# Swapping side chains on a minibinder for a tetratricopeptide repeat protein

An aspartate stands out in this binding site, a negative charge with leucine, valine and alanine side chains for company. It belongs to the target, a tetratricopeptide repeat protein from Pseudomonadota, and the binder modelled against it was a helical minibinder of 63 residues. Nothing was measured in a lab: structures and outcomes alike were computed.

Target sequence: MTHPNSPASHIPSDFLLGSELASLGRFDEAEAAFANAVLVAPGFHLARYQLGLLQFSSGRASAALVTWQPLLLLADAQPLVHFVQGFTALAHDDLATARTHFNTGLARESDNPAVASDIRQVLARMDEIPVAPTTSTHDGDAANHVLLANYGKPGTLH

Starting binder: SEEELEKEMKEMQKAFEKRVKELEEELKKQGASPIKRIRAFIAFLPYSIFLIYFQYLKQNSRQ

Computed backbone of the complex, before any changes:
Amino acid sequence: MTHPNSPASHIPSDFLLGSELASLGRFDEAEAAFANAVLVAPGFHLARYQLGLLQFSSGRASAALVTWQPLLLLADAQPLVHFVQGFTALAHDDLATARTHFNTGLARESDNPAVASDIRQVLARMDEIPVAPTTSTHDGDAANHVLLANYGKPGTLH
Amino acid sequence: SEEELEKEMKEMQKAFEKRVKELEEELKKQGASPIKRIRAFIAFLPYSIFLIYFQYLKQNSRQ
Repeated sequence: MTHPNSPASHIPSDFLLGSELASLGRFDEAEAAFANAVLVAPGFHLARYQLGLLQFSSGRASAALVTWQPLLLLADAQPLVHFVQGFTALAHDDLATARTHFNTGLARESDNPAVASDIRQVLARMDEIPVAPTTSTHDGDAANHVLLANYGKPGTLH
Repeated sequence: SEEELEKEMKEMQKAFEKRVKELEEELKKQGASPIKRIRAFIAFLPYSIFLIYFQYLKQNSRQ
């Protein structure tokens, strides 16, 4: 039995393989598969997008930014440009910037309903976050108030 | 085979939904901030996009 007659020739097989491997937690293998899909079909931008998401979600934000660089050089009309910028803002806990980018990308999205659906789910979860009060206002007091405030984060990044 | 792919896809969809539900319940129980819950959800986007895109391709390939 030779290969089945599949209309999936415009979708790199390594893209599907990488996605399945990622779902099984085999991230090193998934990264290699996505990278090969990017090499073989550089115009299939979803493979590069997914590769970056995998790297980002595994805690390698710097690698994701490098991976996504060519997407950021595409025309601003490309929705993936704005989605990548949105995830970058989320990595820095900047909800306002992330929301702006996600909405900009959605306004331009017409080709990838699956990506749009995911972005809407992210936005819906962001809408559940209360408007941040002026947190850490008491952190500005002398060192004594540091003992009363949360130890984890200053929350007042520049 | 297409039949095996459909069965595998449905099983993956069910497992995905279960994992997302379990993650969000656990994070809420631990008191995780809403931002941390969103970042954890981002970890599922490669899988979610794969499922949605595969369903879309399978529907179109039948045309």

At the start, the binder's second helix made nearly all the contacts, running from target D93 and I129, past that aspartate, D118, to I11 and F15. Each variant was compared with the reference, the best design up to that point, and swaps were carried forward only when they improved on it.

## I42→G, L45→E and L57→M

On the second helix, binder I42 lay against target F56 and F87, L45 against target L53 and D118, and L57 against target I11. For these swaps, predicted binding to the target was lower. No reliable pose emerged. Glycine plausibly left a hole, and glutamate may have repelled D118, but neither was tested alone.

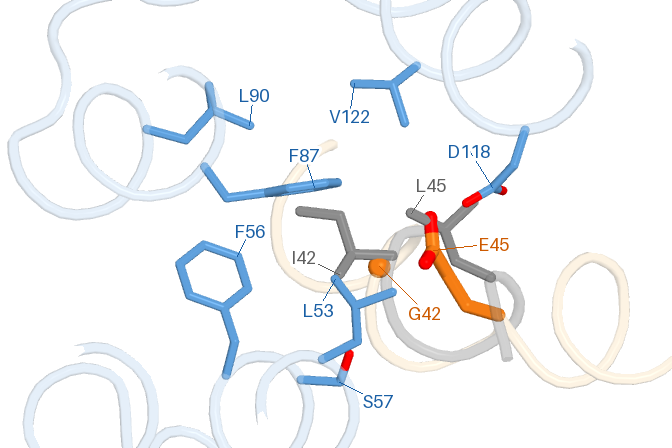
Binder L45→E and I42→G near target L53, F56, F87 and D118, with old side chains gray, new ones orange and target residues blue. The close-ups each come from a single predicted structure, whose polar contacts are dashed; a bond that most other predictions lack is treated as absent in the text.

## R39→K, I42→V and I49→Q

Binder R39 formed a salt bridge with target D93 and a hydrogen bond to the backbone of A91. Binder I42 met target F56 and F87, while I49 met target Q50 and D118. Once this variant was considered, binding was expected to increase, and it became the reference.

K39 kept the salt bridge and leaned on target F56, V42 added target L53 and S57, and binder F44 reached target F27. Q49 hydrogen-bonded to target Q50 and D118 and touched V115. An amide should suit those polar neighbours, although the credit belongs to the swaps as a group.

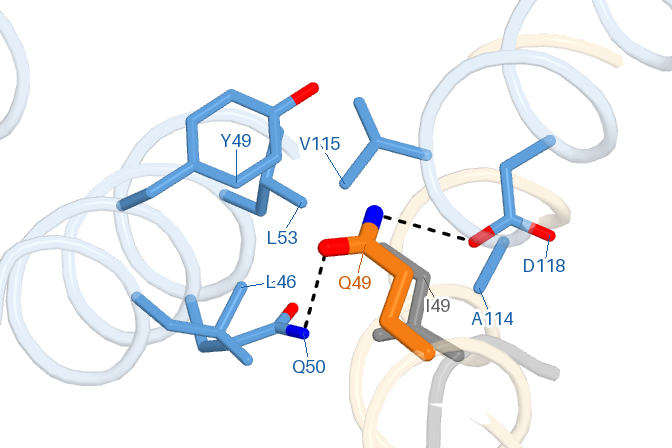
Binder I49→Q among target L46, Q50, V115 and D118.

## E24→D

Binder E24 reached from the first helix to form a salt bridge with target R125. Here's my read on E24→D: probably no real difference in predicted affinity. The shorter acid lost its hold on R125, which suggests that the bridge contributed little. E24 stayed.

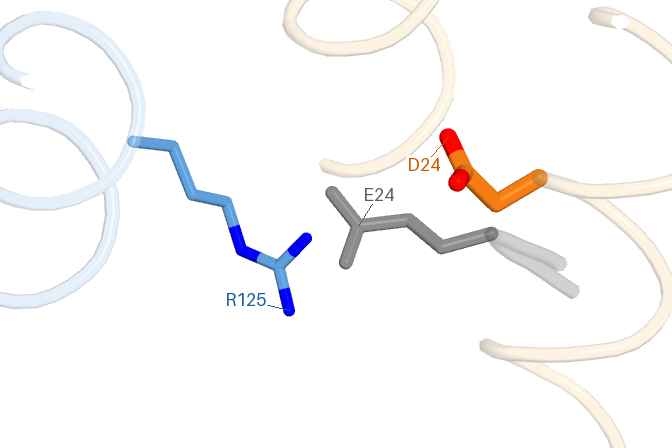
Binder E24→D shown with target R125.

## E24→W and F41→W

Both binder positions faced target R125, E24 through its charge and F41 through a ring that also touched target Q121 and V122. For the double tryptophan swap, computed binding was lower. The binder could not be placed with confidence, so crowding around R125 is only my guess.

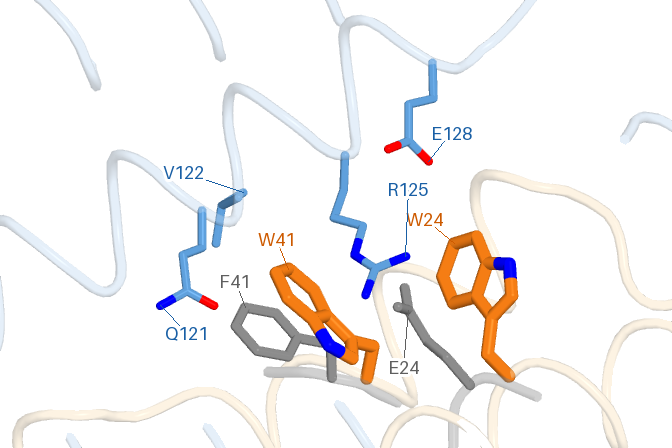
Binder F41→W and E24→W near target Q121, V122, R125 and E128.

## V42→L

Binder V42 sat among target L53, F56, S57 and F87. With leucine in its place, binding was expected to decrease relative to the reference. There was no dependable pose to inspect, but this swap stood alone. Valine and isoleucine had both docked here, and both branch at the beta carbon, so I suspect that the pocket cared about shape as well as hydrophobicity.

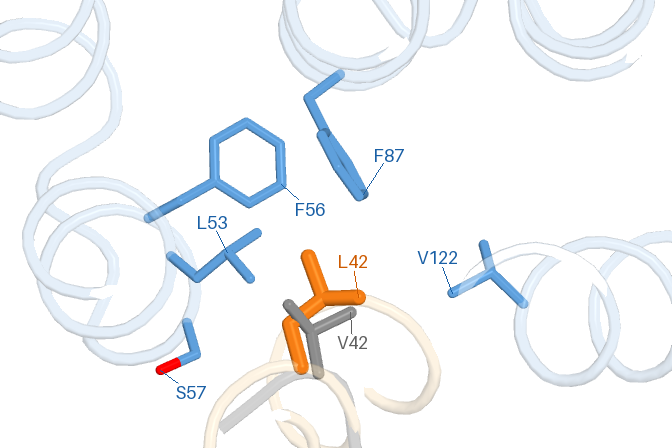
Binder V42→L among target L53, F56, S57 and F87.

## F41→W, L45→Y and Q63→E

Binder F41 rested on target Q121, V122 and R125, and L45 on target L53, F87 and D118. The binder's terminal Q63 had no lasting partner. My read on this variant: probably a large loss in predicted affinity. Its docking was uncertain. Enlarged side chains one helical turn apart may have been too much for this surface to accommodate.

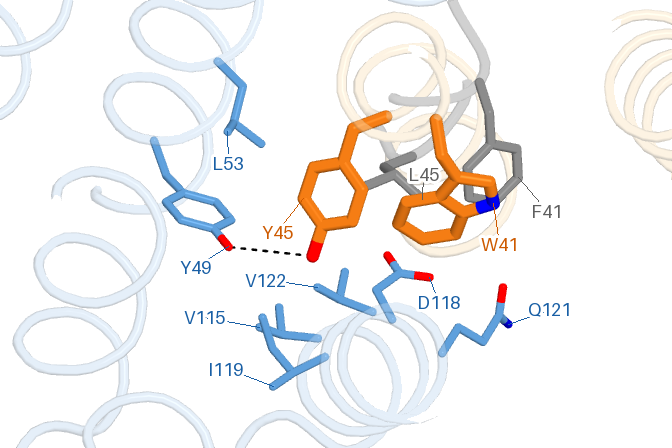
Binder L45→Y and F41→W near target L53, D118, Q121 and V122.

## L45→F, Y53→W and L57→Y

In the reference, binder L45 touched target L53, F87 and D118, Y53 had no consistent contact, and L57 touched target I11. For these aromatic swaps, modelled binding was steady, and none was kept.

The binder shifted. F45 added target V122, W53 found target F15, and binder R19 reached target L24. Meanwhile Y57 let go of I11, and binder Q49 lost its hydrogen bond to target D118. The gains and losses may simply have cancelled.

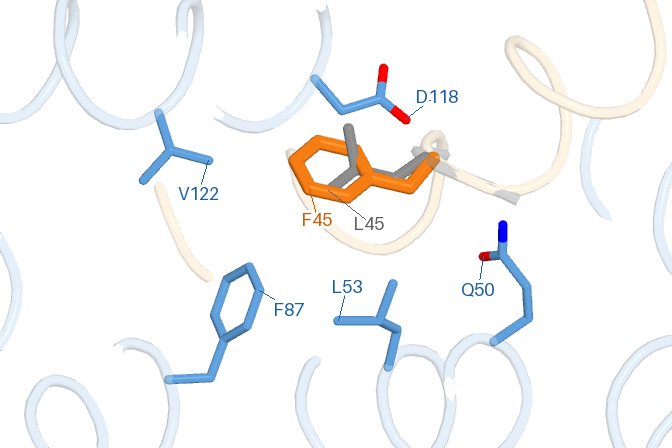
Binder L45→F among target L53, F87, D118 and V122.

## L45→H and Y56→R

Binder L45 occupied the patch formed by target L53, F87 and D118, whereas binder Y56 made no stable contact. Once this pair was considered, binding was expected to fall sharply below the reference. No trustworthy pose came out. A polar imidazole would probably be costly to bury beside leucine and phenylalanine, though the arginine cannot be cleared.

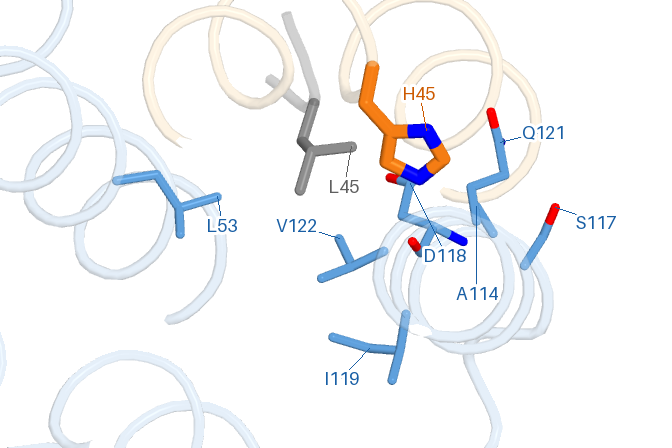
Binder L45→H, laid onto the earlier design's pose, near target L53, D118 and V122.

## F41→M, Y47→F and F54→K

Binder F41 contacted target Q121, V122 and R125, Y47 lay on target S19 and S23, and F54 had no regular partner. My read here: probably no real change in computed affinity, so the reference stood.

M41 only grazed R125, F47 retained S23, and K54 stayed unengaged. Binder Q49 also lost its bond to target D118. In this combination, at least, the ring at 41 and the hydroxyl at 47 seemed dispensable.

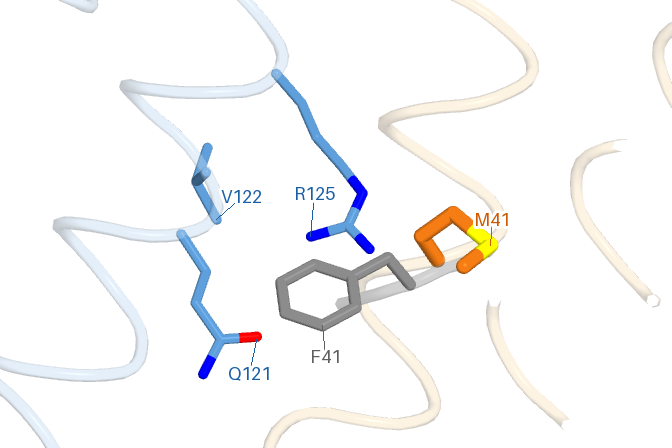
Binder F41→M beside target Q121, V122 and R125.

## E24→P, A43→L and I52→A

Binder E24 paired with target R125, A43 faced target F27, and I52 touched target A114. For this set, predicted binding was lower. With no convincing pose, several explanations stayed open: proline could have disrupted the first helix, leucine could have crowded F27, and alanine could have given up packing against A114.

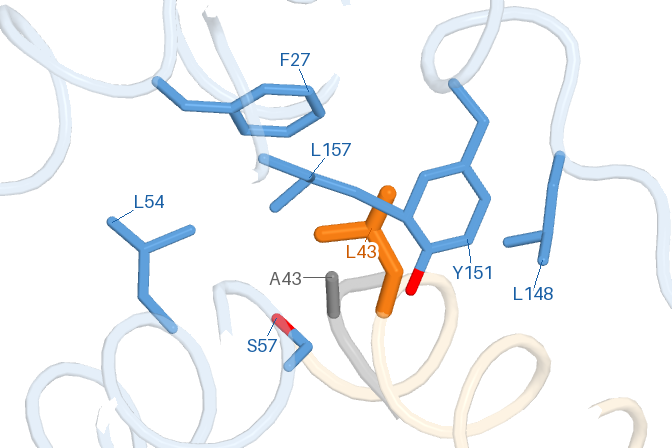
Binder A43→L near target F27, L54 and S57.

## A43→E and L45→W

The methyl of binder A43 met target F27, and binder L45 met target L53, F87 and D118. With both swaps made, binding was expected to decrease relative to the reference. The complex was too uncertain to read contacts from. A charge against an aromatic face and an indole in a leucine's space were both plausible liabilities.

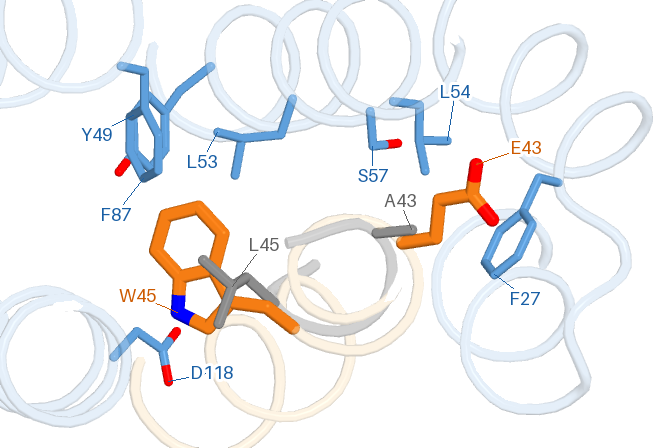
Binder L45→W and A43→E, laid onto the earlier design's pose, near target F27, L53, F87 and D118.

## E24→M and Q49→F

Binder E24 bridged to target R125, while Q49 hydrogen-bonded to target Q50 and D118 and touched V115. Here's my read on the pair: probably much the same predicted affinity. Neither swap was retained.

In a shifted pose, M24 merely brushed R125, and F49 spread across target F15, L46, Q50, A114 and V115. Binder S48 gained a hydrogen bond to target Q121, while binder A43 and F44 left target F27. Nonpolar packing at 49 may have made up for the lost polar bonds.

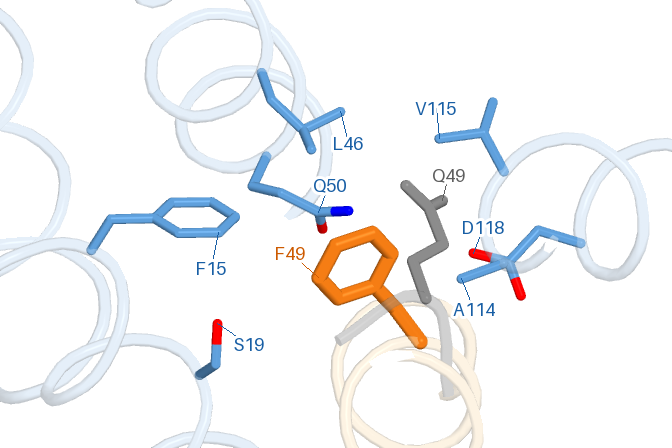
Binder Q49→F among target F15, L46, Q50, A114 and V115.

## P46→D and S48→A

Binder P46 nestled against target F34, Q50 and L54, and binder S48 hydrogen-bonded to target D118. For these swaps, modelled binding was lower, and the pose was unresolved. Aspartate brought charge to a largely nonpolar spot and alanine removed the bonding hydroxyl, so either could have been responsible.

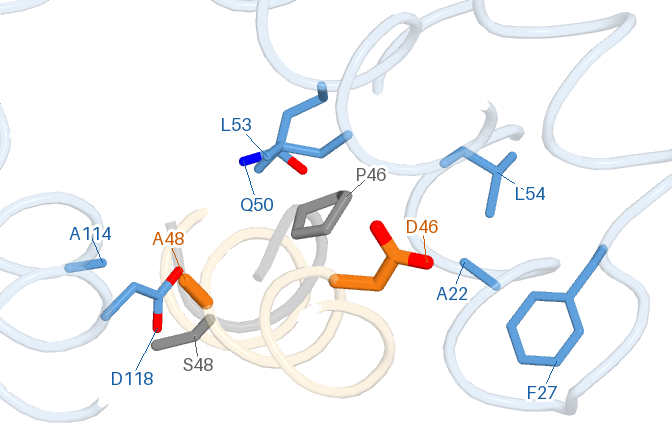
Binder P46→D and S48→A near target Q50, L54 and D118.

## A43→G

Binder A43, on the second helix, rested against target F27. Once the glycine variant was considered, binding was expected to increase greatly, and it became the reference.

G43 only skimmed target A22, F27, L54 and S57. Elsewhere, binder R19 gained target L24, and binder Q49 touched target F15 and traded its hydrogen bond with Q50 for one with N112. Some packing on target V122 and L54 was lost. Glycine usually costs helix stability, so I infer that removing the methyl let the helix seat more comfortably. That would fit the losses in the variants carrying leucine or glutamate here.

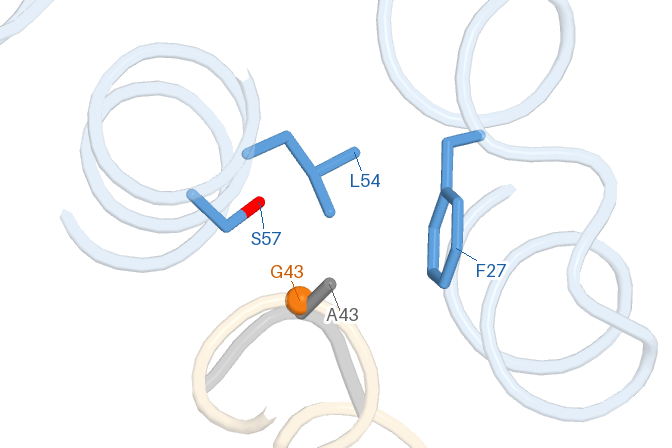
Binder A43→G beside target F27, L54 and S57.

## Q55→E

Binder Q55, late in the second helix, had no persistent contact with the target. My read on Q55→E: probably a loss in predicted affinity. E55 found no partner either, yet binder Q49 lost target F15 and N112, and binder P46 lost target A22. The local contacts don't explain how the added charge did this.

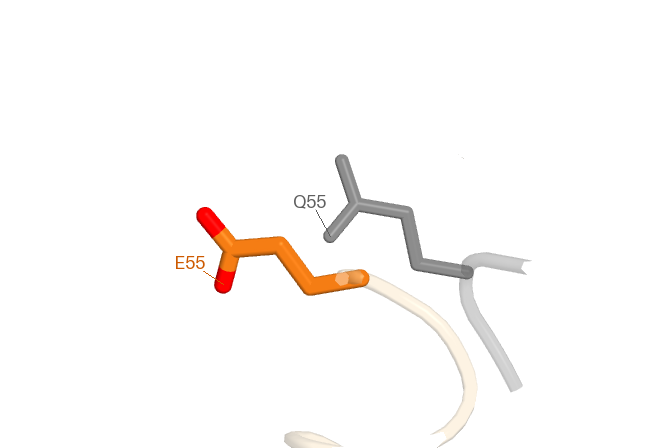
Binder Q55→E, with the old binder laid onto the new pose and no target residue near enough to draw.

## I35→Y and Y53→L

Binder I35 lay against target D93 and L95, and at the other end of the interface Y53 now touched target A8, I11 and L16. For this pair, computed binding was much lower.

Y35 kept the same partners, but L53 met target L16 and S19 in a shifted pose. Binder R19 lost target S23 and L24, and V42 lost target L53, despite new packing by binder F41, L45 and P46. The reach of the tyrosine at 53 may have mattered, although its removal was not tested alone.

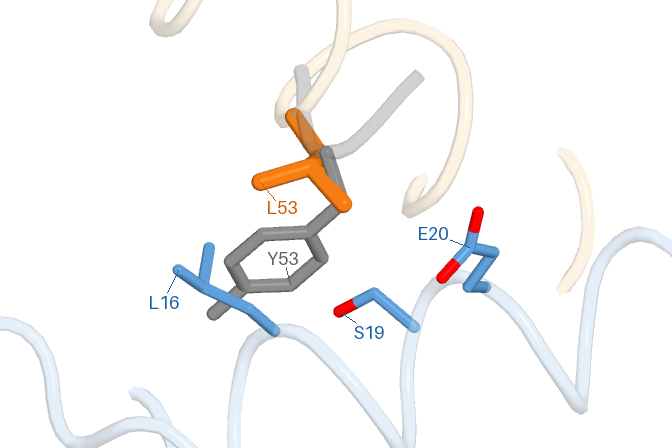
Binder Y53→L, with the old binder laid onto the new pose, near target L16, S19 and E20.

## V20→F and L45→F

Binder V20, on the first helix, just reached target R125, while L45 touched target L53 and D118. With phenylalanine at both positions, binding was expected to drop far below the reference.

F20 settled against R125 and F45 added target V122, so the contacts offer no explanation. F45 had appeared earlier in a variant that held level, which leaves F20, the pairing or the changed background as suspects.

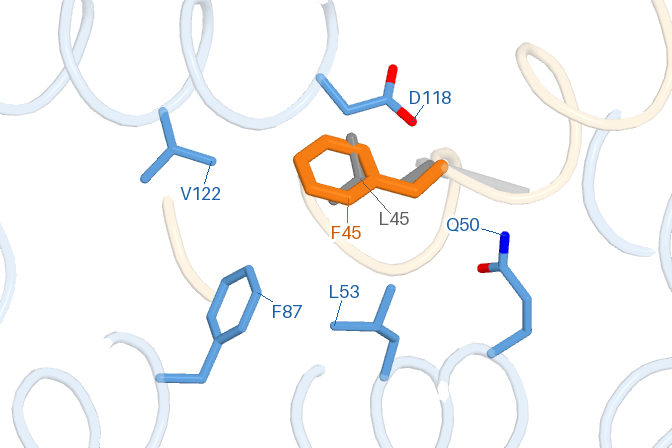
Binder L45→F among target Q50, L53, F87, D118 and V122.

## F44→Y and F50→Y

Binder F44 lay on target G25 and F27, and F50 on target S19 and E20. Here's my read on the tyrosines: probably a gain in predicted affinity. Both were kept.

Y44 added target S23, and Y50 held the same partners as before. Tyrosine preserves the ring while adding a hydroxyl, which plausibly suited these partly polar surroundings. Neither swap can be credited separately.

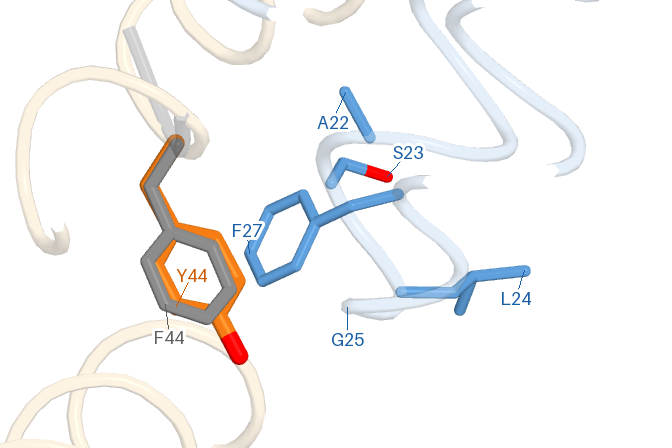
Binder F44→Y beside target S23, G25 and F27.

## R39→K, I42→V, A43→G, F44→Y, I49→Q and F50→Y together

The best design overall carried these six swaps. Its interface was modelled with confidence, and its predicted binding was far better than that of the start.

Final binder: SEEELEKEMKEMQKAFEKRVKELEEELKKQGASPIKRIKAFVGYLPYSQYLIYFQYLKQNSRQ

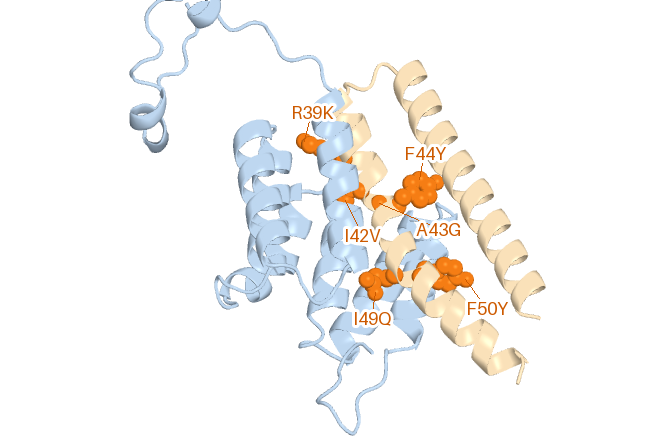
The final complex, with the target pale blue, the binder pale orange and side chains that differ from the start as orange spheres.

The predictions favored a helix with a compact, nonpolar centre. That meant valine at binder position 42 against target L53, F56 and F87, leucine at 45 against target L53 and V122, and proline at 46 against target F34. The clearest single gain came from glycine at 43, opposite target F27.

Around that centre, they favored polar partners for polar target residues: binder K39 for D93, S48 for D118 and Q49 for N112, although a variant with phenylalanine at 49 held level. Binder I35 and I38 covered target L95, M126 and I129 at one end, and tyrosines at 44, 50 and 53 covered the target's stretch from I11 to F27. The salt bridge from binder position 24 appeared optional.

The predictions argued directly against leucine at binder position 42 and glutamate at 55. With less certainty, because those swaps came in groups, they also disfavored anything larger than alanine at 43, tryptophan at 41, charged, polar or very bulky side chains at 45, an acid at 46 and leucine at 53.